Researcher: The target is SH3 domain-binding glutamic acid-rich-like protein, with this sequence: MVIKVFIASSSGSTAIKKQQQDIMGFLTVNKIDFEECDIVTSEDNRKWMREHVPEDFRPTTGVPLPPQIFNEEHYCGNYEAFFDAREEHAVYAFLGLTAPPGSKEAEALTRREQQ

The starting minibinder is: SRKYEREFGKGVLKLDVSIENGNLHIIIRKREDDGDSDRYEVVFDMTLPRSKVTDSVIEVIAEFVREVIKDVDEDVLDELADALKEHIRELLAQ

A model of the two together, with the target as the first chain:
Amino acid sequence: MVIKVFIASSSGSTAIKKQQQDIMGFLTVNKIDFEECDIVTSEDNRKWMREHVPEDFRPTTGVPLPPQIFNEEHYCGNYEAFFDAREEHAVYAFLGLTAPPGSKEAEALTRREQQ
Amino acid sequence: SRKYEREFGKGVLKLDVSIENGNLHIIIRKREDDGDSDRYEVVFDMTLPRSKVTDSVIEVIAEFVREVIKDVDEDVLDELADALKEHIRELLAQ
């Protein structure tokens, strides 16, 4: 499984830059391998992202904005979805990964299943 | 080391485009709405190696500008985006 984060490596927006740093920082700290896919300088990455972000998550006009997160071809979500998943201790589920034993995510899952 | 500076929408947006040390720099500032028109917030700040700036990249940058900058009249934003493309092309032709 390969986590892919579609980004603007030369971000034009302070907000987008911070969102990308938050996502990639979290993945790095938790030792989750991922591939950075730049959409500004790579036409192939732009085309792929536009084709694979679900219609419900696309803006009415223009291009879905980075960051966008995939597990291989499966759409995980944008920054807001990632932020919400982190607040709920559900980032591993959000990424389609198994939470490490003893993690807050594994504990949250156990609690949810017992209810 | 060339630089273009322009205002749009009677000072609502300020565009700075330059090439320095082989990098294209784009900064867009938006006037704050707190009643004091002397203050500006940076709303777009991009740096790219000039070797990476193709015609298709220029169009993508303009598209990003239209999508990222909020609460500005569409006509003003369109004028800025068109000028941005023109100035990038002018800087690259040197």
């Amino acid at each position: 499984m390969v986590i892919k984060v579609f980004i603007a490596s030369s971000s034009g927006s302070t907000a987008i830059k911070k969102q990308q740093q938050d996502i990639m920082g979290f993945l790095t700290v938790n030792k989750i391998d991922f591939e950075e896919c730049d959409i500004v300088t790579s036409e192939d990455n732009r085309k792929w992202m536009r084709e694979h972000v679900p219609e419900d998550f696309r803006p009415t006009t223009g291009v879905p904005l980075p960051p966008q997160i995939f597990n291989e071809e499966h759409y995980c979500g944008n920054y807001e979805a990632f932020f919400d998943a982190r607040e709920e201790h559900a980032v591993y589920a959000f990424l389609g990964l198994t939470a490490p034993p003893g993690s807050k995510e594994a504990e949250a899952l156990t609690r949810r299943e017992q209810q | 080391s060339r630089k273009y500076e322009r205002e749009f929408g009677k000072g609502v947006l300020k565009l700075d485009v330059s090439i320095e040390n082989g990098n294209l720099h784009i900064i867009i500032r938006k006037r704050e709405d707190d009643g004091d028109s002397d203050r500006y917030e940076v709303v777009f700040d991009m740096t790219l190696p000039r070797s990476k700036v193709t015609d298709s990249v220029i169009e993508v940058i303009a598209e990003f500008v239209r999508e990222v900058i909020k609460d500005v009249d569409e006509d003003v934003l369109d004028e800025l985006a068109d000028a941005l493309k023109e100035h990038i092309r002018e800087l690259l032709a040197q």

Modeller: All structures and effects on binding discussed here come from computational prediction, not from laboratory measurement.

Researcher: In the first round, would p.Leu48Phe/p.Glu63Lys be expected to hurt how this binder sticks to the target?

Modeller: Yes, it's predicted to hurt, so the starting design remains the current lead. Binder Leu48, on strand 4, rests against target Ser10 and Val40. Binder Glu63, on helix 1, forms a salt bridge with target Arg50 and hydrogen-bonds to the backbone of target Val63. The variant has no reliable pose. Lysine might repel Arg50, or phenylalanine might crowd Val40, but the two can't be separated.

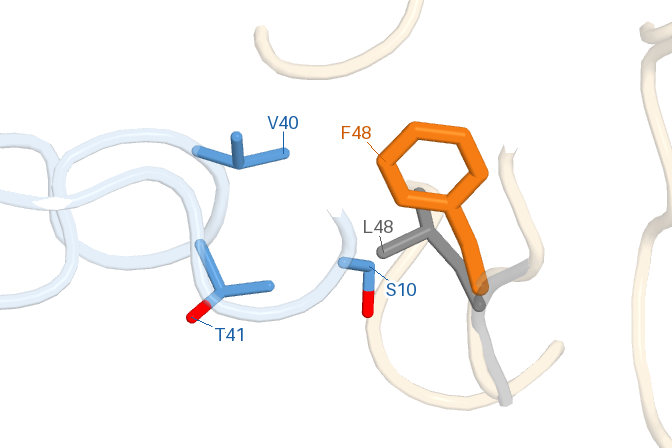
Binder p.Leu48Phe overlaid on the earlier pose near target Ser10, Val40 and Thr41, with the old side chain gray, the new one orange and target residues blue. Here and below, any dashes link polar atoms that lie close in one sampled model; the text goes by what most predictions agree on, which may be fewer bonds.

Researcher: Is the p.Met46Arg variant predicted to bind less well than the current lead?

Modeller: Yes, far less well. Binder Met46, also on strand 4, lies against the target loop at Ser10 and Ser11. With arginine, no convincing complex emerges. Methionine is flexible and nonpolar, so I infer that this spot cannot accommodate a charge that needs water or an acidic partner.

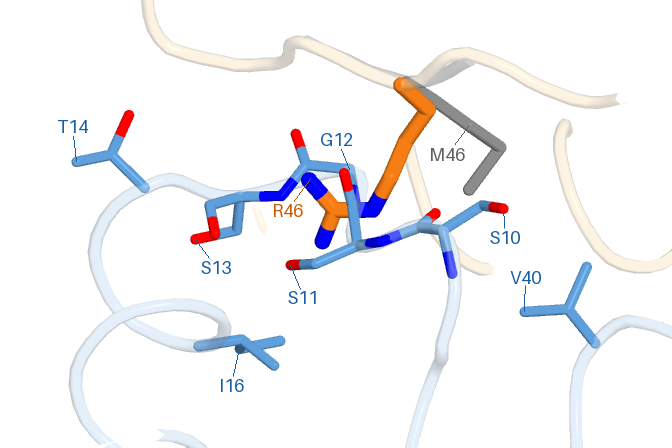
Binder p.Met46Arg superimposed on the earlier pose, beside target Ser10, Ser11, Gly12 and Val40.

Researcher: I'm tempted to drop p.Phe44Lys/p.Val68Thr from the panel. Would I miss a better predicted binder?

Modeller: No, drop it; predicted binding declines sharply. Binder Phe44 covers target Gly12, whose lack of a side chain lets a ring approach the backbone. Binder Val68 meets target Ser13 and Leu65. Both mutations make nonpolar contacts more polar, which may explain why the variant's placement becomes uncertain, though neither is isolated.

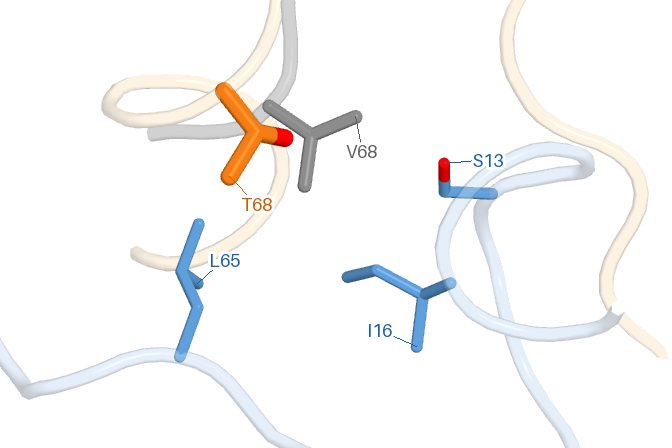
Binder p.Val68Thr overlaid on the earlier pose, with target Ser13, Ile16 and Leu65.

Researcher: Would p.Phe64Leu/p.His87Asp hurt binding in the model?

Modeller: No, likely no real effect, and the current lead stays. Binder Phe64 on helix 1 sits against target Ala8, Leu65 and Pro66, whereas leucine only grazes target Val40, Leu65 and Pro66. Binder position 87, on helix 2, makes no lasting contact either way. Keeping a sizeable hydrophobic side chain at 64 may suffice, despite looser packing.

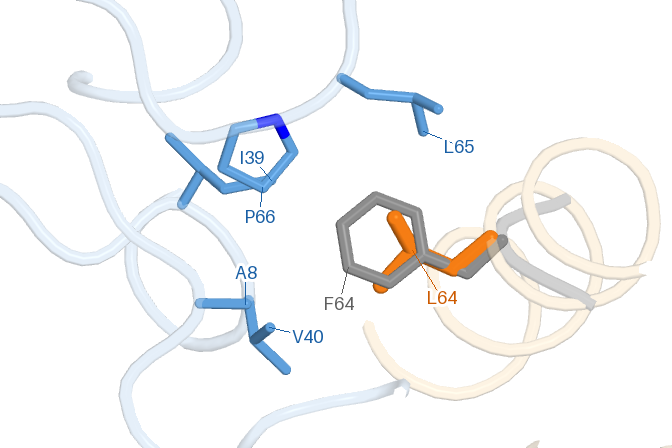
Binder p.Phe64Leu among target Ala8, Val40, Leu65 and Pro66.

Researcher: Does the model have p.Phe44Leu/p.Leu48Val/p.Glu63Val/p.Phe64Val binding less well than the current lead?

Modeller: Yes, much less well, with no trustworthy pose. Binder positions 44, 48 and 64 all shrink, probably withdrawing packing from target Gly12, Val40 and Leu65, while valine at binder 63 cannot pair with target Arg50. Staying hydrophobic seems insufficient when so much volume goes, but no single mutation can be blamed.

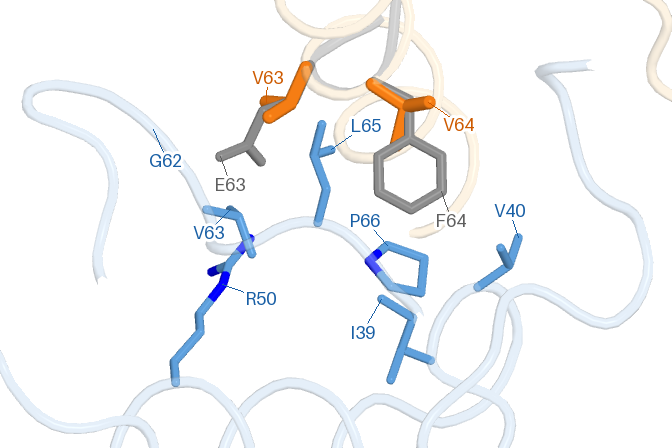
Binder p.Phe64Val/p.Glu63Val superimposed on the earlier pose, near target Arg50, Val63, Leu65 and Pro66.

Researcher: If I drop p.Val60Phe, do I miss a better predicted binder?

Modeller: Yes, keep it; it's predicted to bind far better and becomes the current lead. Valine at this helix 1 position reaches only target Arg46. Phenylalanine keeps that contact and extends to target Ile39 and Val40. The ring probably fills a hydrophobic space that valine leaves open, while lying against the arginine side chain.

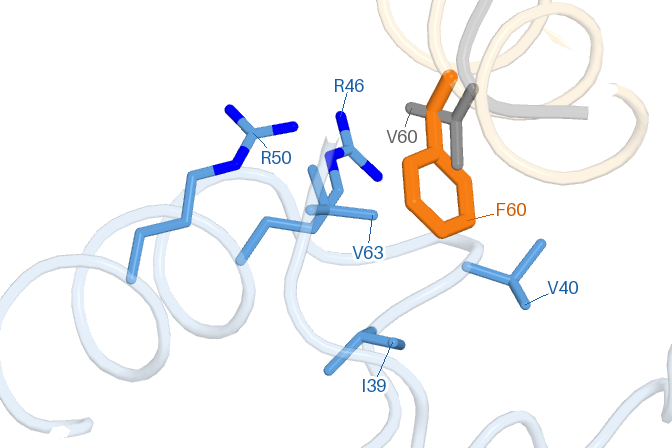
Binder p.Val60Phe beside target Ile39, Val40 and Arg46.

Researcher: Would p.Asp45Val/p.Glu67Tyr be expected to weaken binding?

Modeller: Yes, it's predicted to, so neither is kept. Binder position 45 retains its hydrogen bond to target Gly12, which runs backbone to backbone. Binder Glu67 skims target Thr61, Gly62, Val63 and Leu65, whereas tyrosine settles on Leu65, and binder Val68 gains packing on target Ile16. These contacts don't explain the decline.

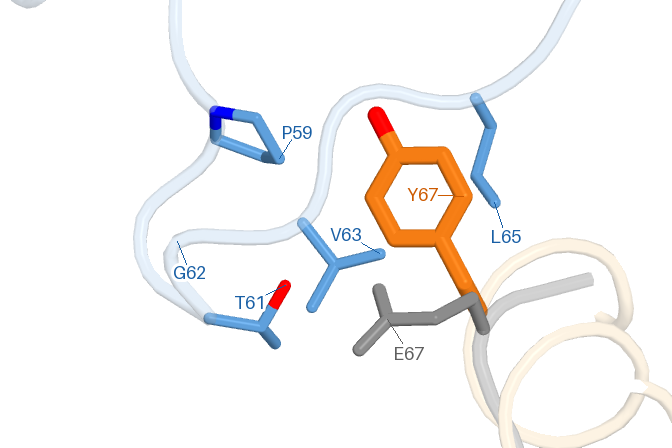
Binder p.Glu67Tyr near target Thr61, Gly62, Val63 and Leu65.

Researcher: Is p.Glu63Ile predicted to bind less well than the current lead?

Modeller: No, about as well, and Glu63 stays. Isoleucine gives up the salt bridge to target Arg50 but still touches target Val63. Meanwhile, binder Glu67 gains a hydrogen bond to target Thr61, and binder Met46 loses target Ser10. The salt bridge looks dispensable, perhaps because the remaining packing and new hydrogen bond compensate.

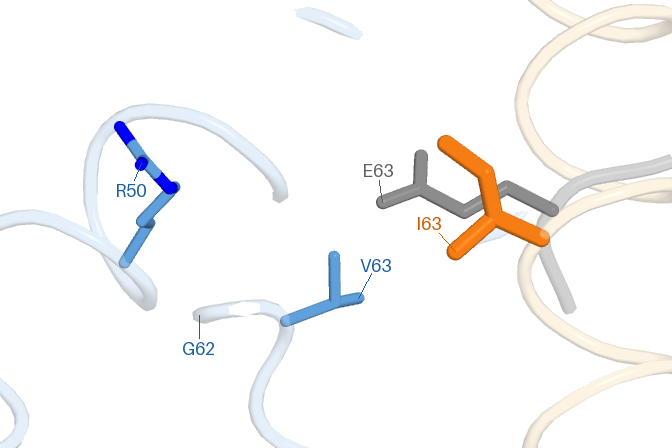
Binder p.Glu63Ile with target Arg50, Gly62 and Val63.

Researcher: Suppose I leave out p.Phe44Tyr/p.Glu63Lys. Am I losing a stronger predicted binder?

Modeller: No, leave it out; modelled binding declines. Binder Tyr44 covers target Gly12 as phenylalanine does, but binder Lys63 holds neither target Arg50 nor Val63. Binder Phe64 gains target Ser11, while binder Met46 loses target Val40. Since isoleucine is tolerated at 63, I suspect the positive charge near Arg50, although tyrosine's hydroxyl could contribute.

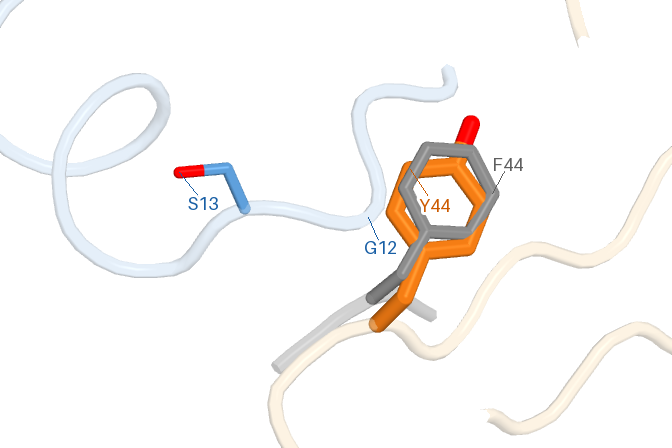
Binder p.Phe44Tyr next to target Gly12 and Ser13.

Researcher: Would p.Met46Ala/p.Ser56His/p.Glu63Ile/p.Glu67Val hurt the predicted binding?

Modeller: Yes, badly, and no dependable pose remains. In the current lead, binder Met46 contacts target Ser10 and Val40, binder Ser56 hydrogen-bonds to target Arg46, and binder Glu67 brushes the target loop around Gly62. The mutation at 63 is harmless alone. A cavity left by alanine or crowding by histidine is plausible, but neither is isolated.

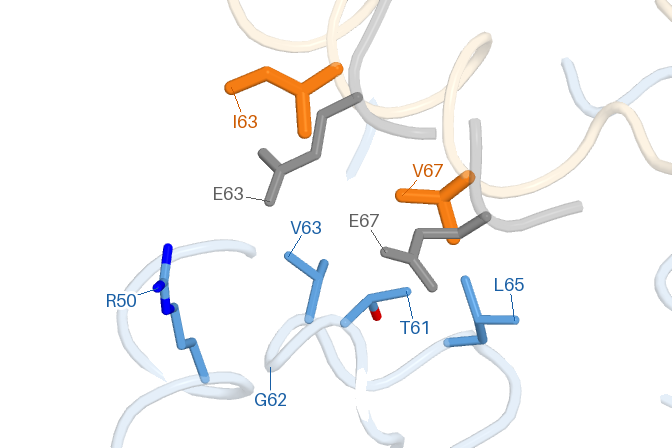
Binder p.Glu67Val/p.Glu63Ile near target Arg50, Thr61, Gly62, Val63 and Leu65.

Researcher: Is the p.Asp45Phe/p.Val68Ile variant expected to bind less well than the current lead?

Modeller: No, it's predicted to bind better, and both mutations join the current lead. Binder Phe45 keeps the backbone hydrogen bond to target Gly12 and adds packing along target Ser10 through Ser13. Binder Val68 only grazes target Ile16 and Leu65, whereas the larger isoleucine presses on Gly12 and Ile16. Binder Met46 and Leu48 lose target Ser10, but other contacts form, including binder Glu67 with target Pro59. Fuller coverage around Gly12 probably helps, though the credit belongs to the pair.

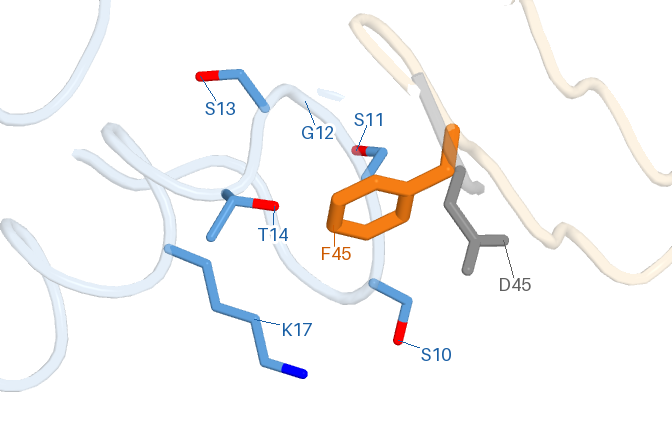
Binder p.Asp45Phe along target Ser10, Ser11, Gly12, Ser13 and Lys17.

Researcher: I'm tempted to skip p.His25Asn/p.Val43Ala/p.Ile61Met/p.Ala81Leu. Would that mean missing a better predicted binder?

Modeller: Yes, keep it; modelled binding improves, and all four enter the current lead. Binder position 43 on strand 4 just brushes target Gly12 and Ser13, before and after. Binder positions 25 on strand 3, 61 on helix 1 and 81 on helix 2 make no sustained target contact. The contacts offer no explanation; an effect on the binder's own fold is only a guess.

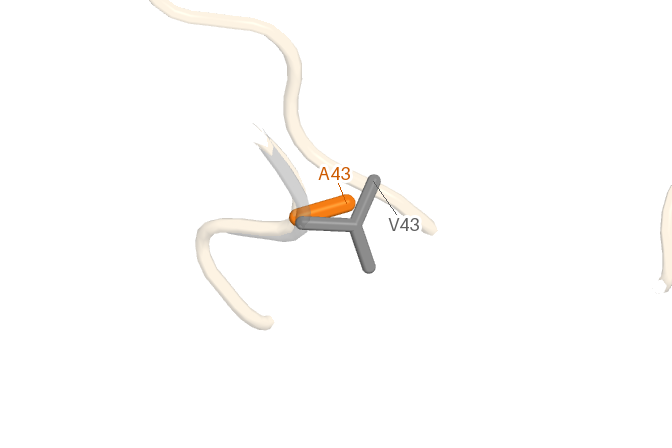
Binder p.Val43Ala, with no target residue near enough to be drawn.

Researcher: Would p.Phe44Leu alone be expected to hurt?

Modeller: Yes, it's predicted to hurt, so Phe44 stays. Leucine only skims target Gly12. Binder Leu48 also loses target Val40 and binder Phe64 loses target Ile16, although binder Ile68 picks up target Leu65. A flat ring probably covers the glycine better than a branched side chain, and may help seat the rest of the interface.

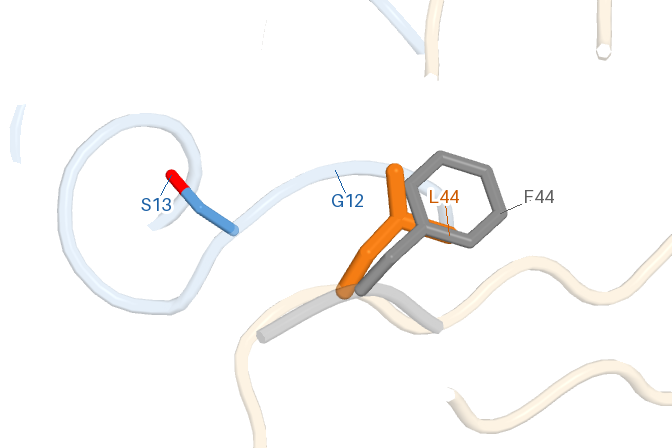
Binder p.Phe44Leu beside target Gly12 and Ser13.

Researcher: Does p.Ile68Ser bind less well than the current lead in the model?

Modeller: Yes, predicted binding is far weaker. Binder Ile68 sits snugly against target Gly12, Ser13 and Ile16, while serine hardly reaches Ile16. Binder Leu48 loses target Val40, and binder Glu67 loses target Gly62 and Val63, though binder Glu63 gains Val63. This site appears to need nonpolar bulk, consistent with the earlier threonine variant.

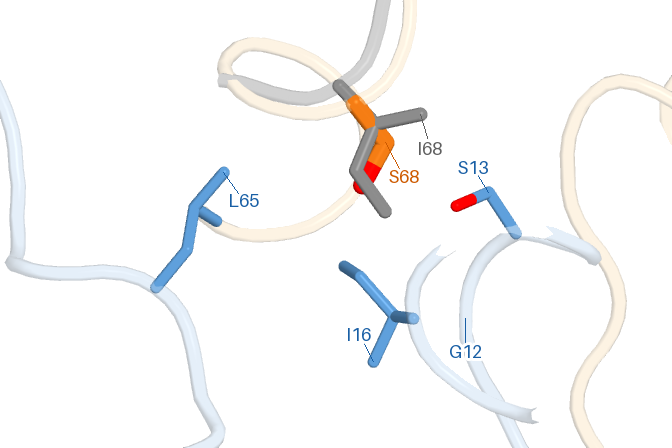
Binder p.Ile68Ser near target Gly12, Ser13, Ile16 and Leu65.

Researcher: Would dropping p.Leu48Phe/p.Phe60Gly cost me a better predicted binder?

Modeller: No, drop it; predicted binding falls steeply, leaving no credible pose. Binder Leu48 contacts target Val40 and Thr41, and binder Phe60 covers target Ile39, Val40 and Arg46. Glycine removes that valuable ring and tends to destabilize helices, making it the likelier cause. However, both variants with Phe48 fare poorly, so it isn't cleared.

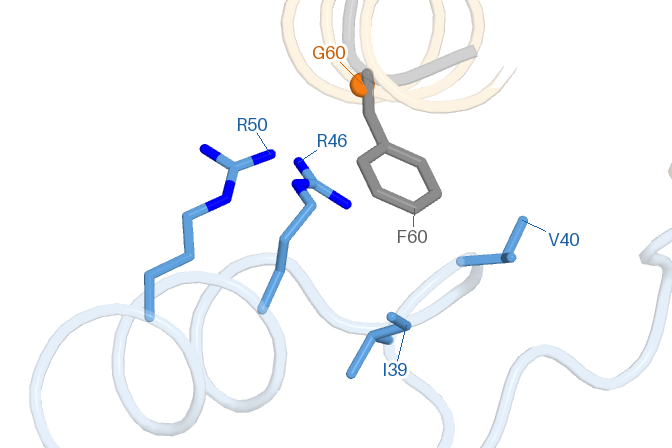
Binder p.Phe60Gly overlaid on the earlier pose, with target Ile39, Val40, Arg46 and Arg50.

Researcher: Would p.Lys52Arg/p.Val57Glu hurt the modelled binding?

Modeller: Yes, it's predicted to, and neither is kept. Binder Lys52, in a loop, leans on target Thr41, which arginine merely brushes. Binder Val57 lightly touches target Val40, Thr41 and Arg46, and glutamate there forms a salt bridge with Arg46. That bridge may not repay the lost packing or the cost of drawing a charge out of water.

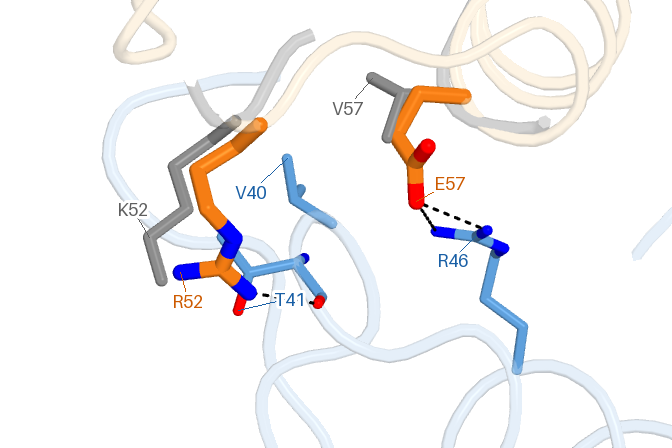
Binder p.Val57Glu/p.Lys52Arg near target Val40, Thr41 and Arg46.

Researcher: Is p.Thr47Asn/p.Phe64Trp predicted to bind less well than the current lead?

Modeller: Yes, far less well, so both are set aside. Binder Asn47 preserves the backbone hydrogen bond to target Ser10. Binder Trp64 keeps phenylalanine's contacts with target Ala8, Ser11, Gly12, Ile16 and Pro66 but trades Leu65 for Val40, and binder Glu67 loses target Val63. Such modest shifts don't readily explain the size of the loss. Tryptophan may be too bulky, or asparagine may suit a strand less than threonine.

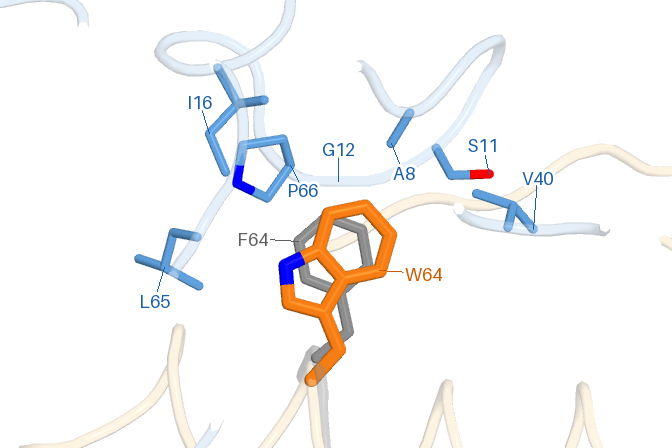
Binder p.Phe64Trp among target Ala8, Gly12, Ile16, Val40, Leu65 and Pro66.

Researcher: Which design comes out best overall?

Modeller: The one carrying p.His25Asn/p.Val43Ala/p.Asp45Phe/p.Val60Phe/p.Ile61Met/p.Val68Ile/p.Ala81Leu. It has a confidently modelled interface and is predicted to bind far better than the start.

Its sequence is: SRKYEREFGKGVLKLDVSIENGNLNIIIRKREDDGDSDRYEVAFFMTLPRSKVTDSVIEFMAEFVREIIKDVDEDVLDELLDALKEHIRELLAQ

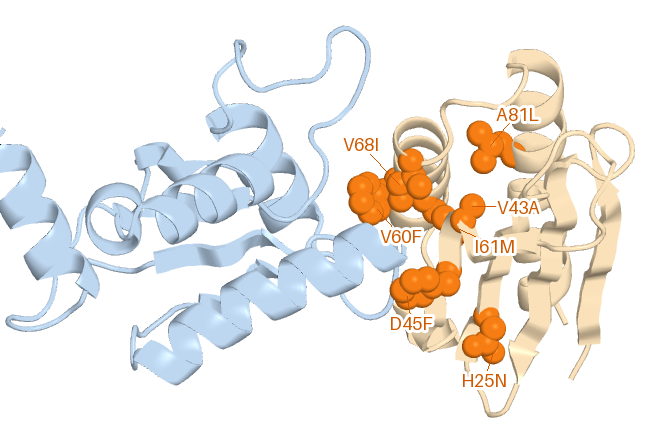
The whole final complex, with the target pale blue, the binder pale orange and side chains that differ from the start as orange spheres.

Researcher: What does this target want from a binder?

Modeller: The predictions favor a strand whose backbone, at binder positions 45 and 47, hydrogen-bonds to target Gly12 and Ser10, surrounded by well-fitted nonpolar side chains. That means binder Phe44 and Phe45 over the Gly12 loop, with Met46 and Leu48 against target Val40.

On helix 1, they favor binder Phe60 against target Ile39, Val40 and Arg46, the clearest single gain, and Ile68 against target Gly12 and Ile16. Binder position 64 suits phenylalanine, with leucine tolerated in the starting design, and 63 accepts glutamate or isoleucine. Binder Lys52, Ser56 and Glu67 supply further contacts.

They argue against arginine at binder 46, leucine at 44 and serine at 68. Less certainly, because these come with other mutations, avoid lysine at 63, phenylalanine at 48, glycine at 60 and tryptophan at 64. Overall, the predictions favor close hydrophobic fit over additional salt bridges.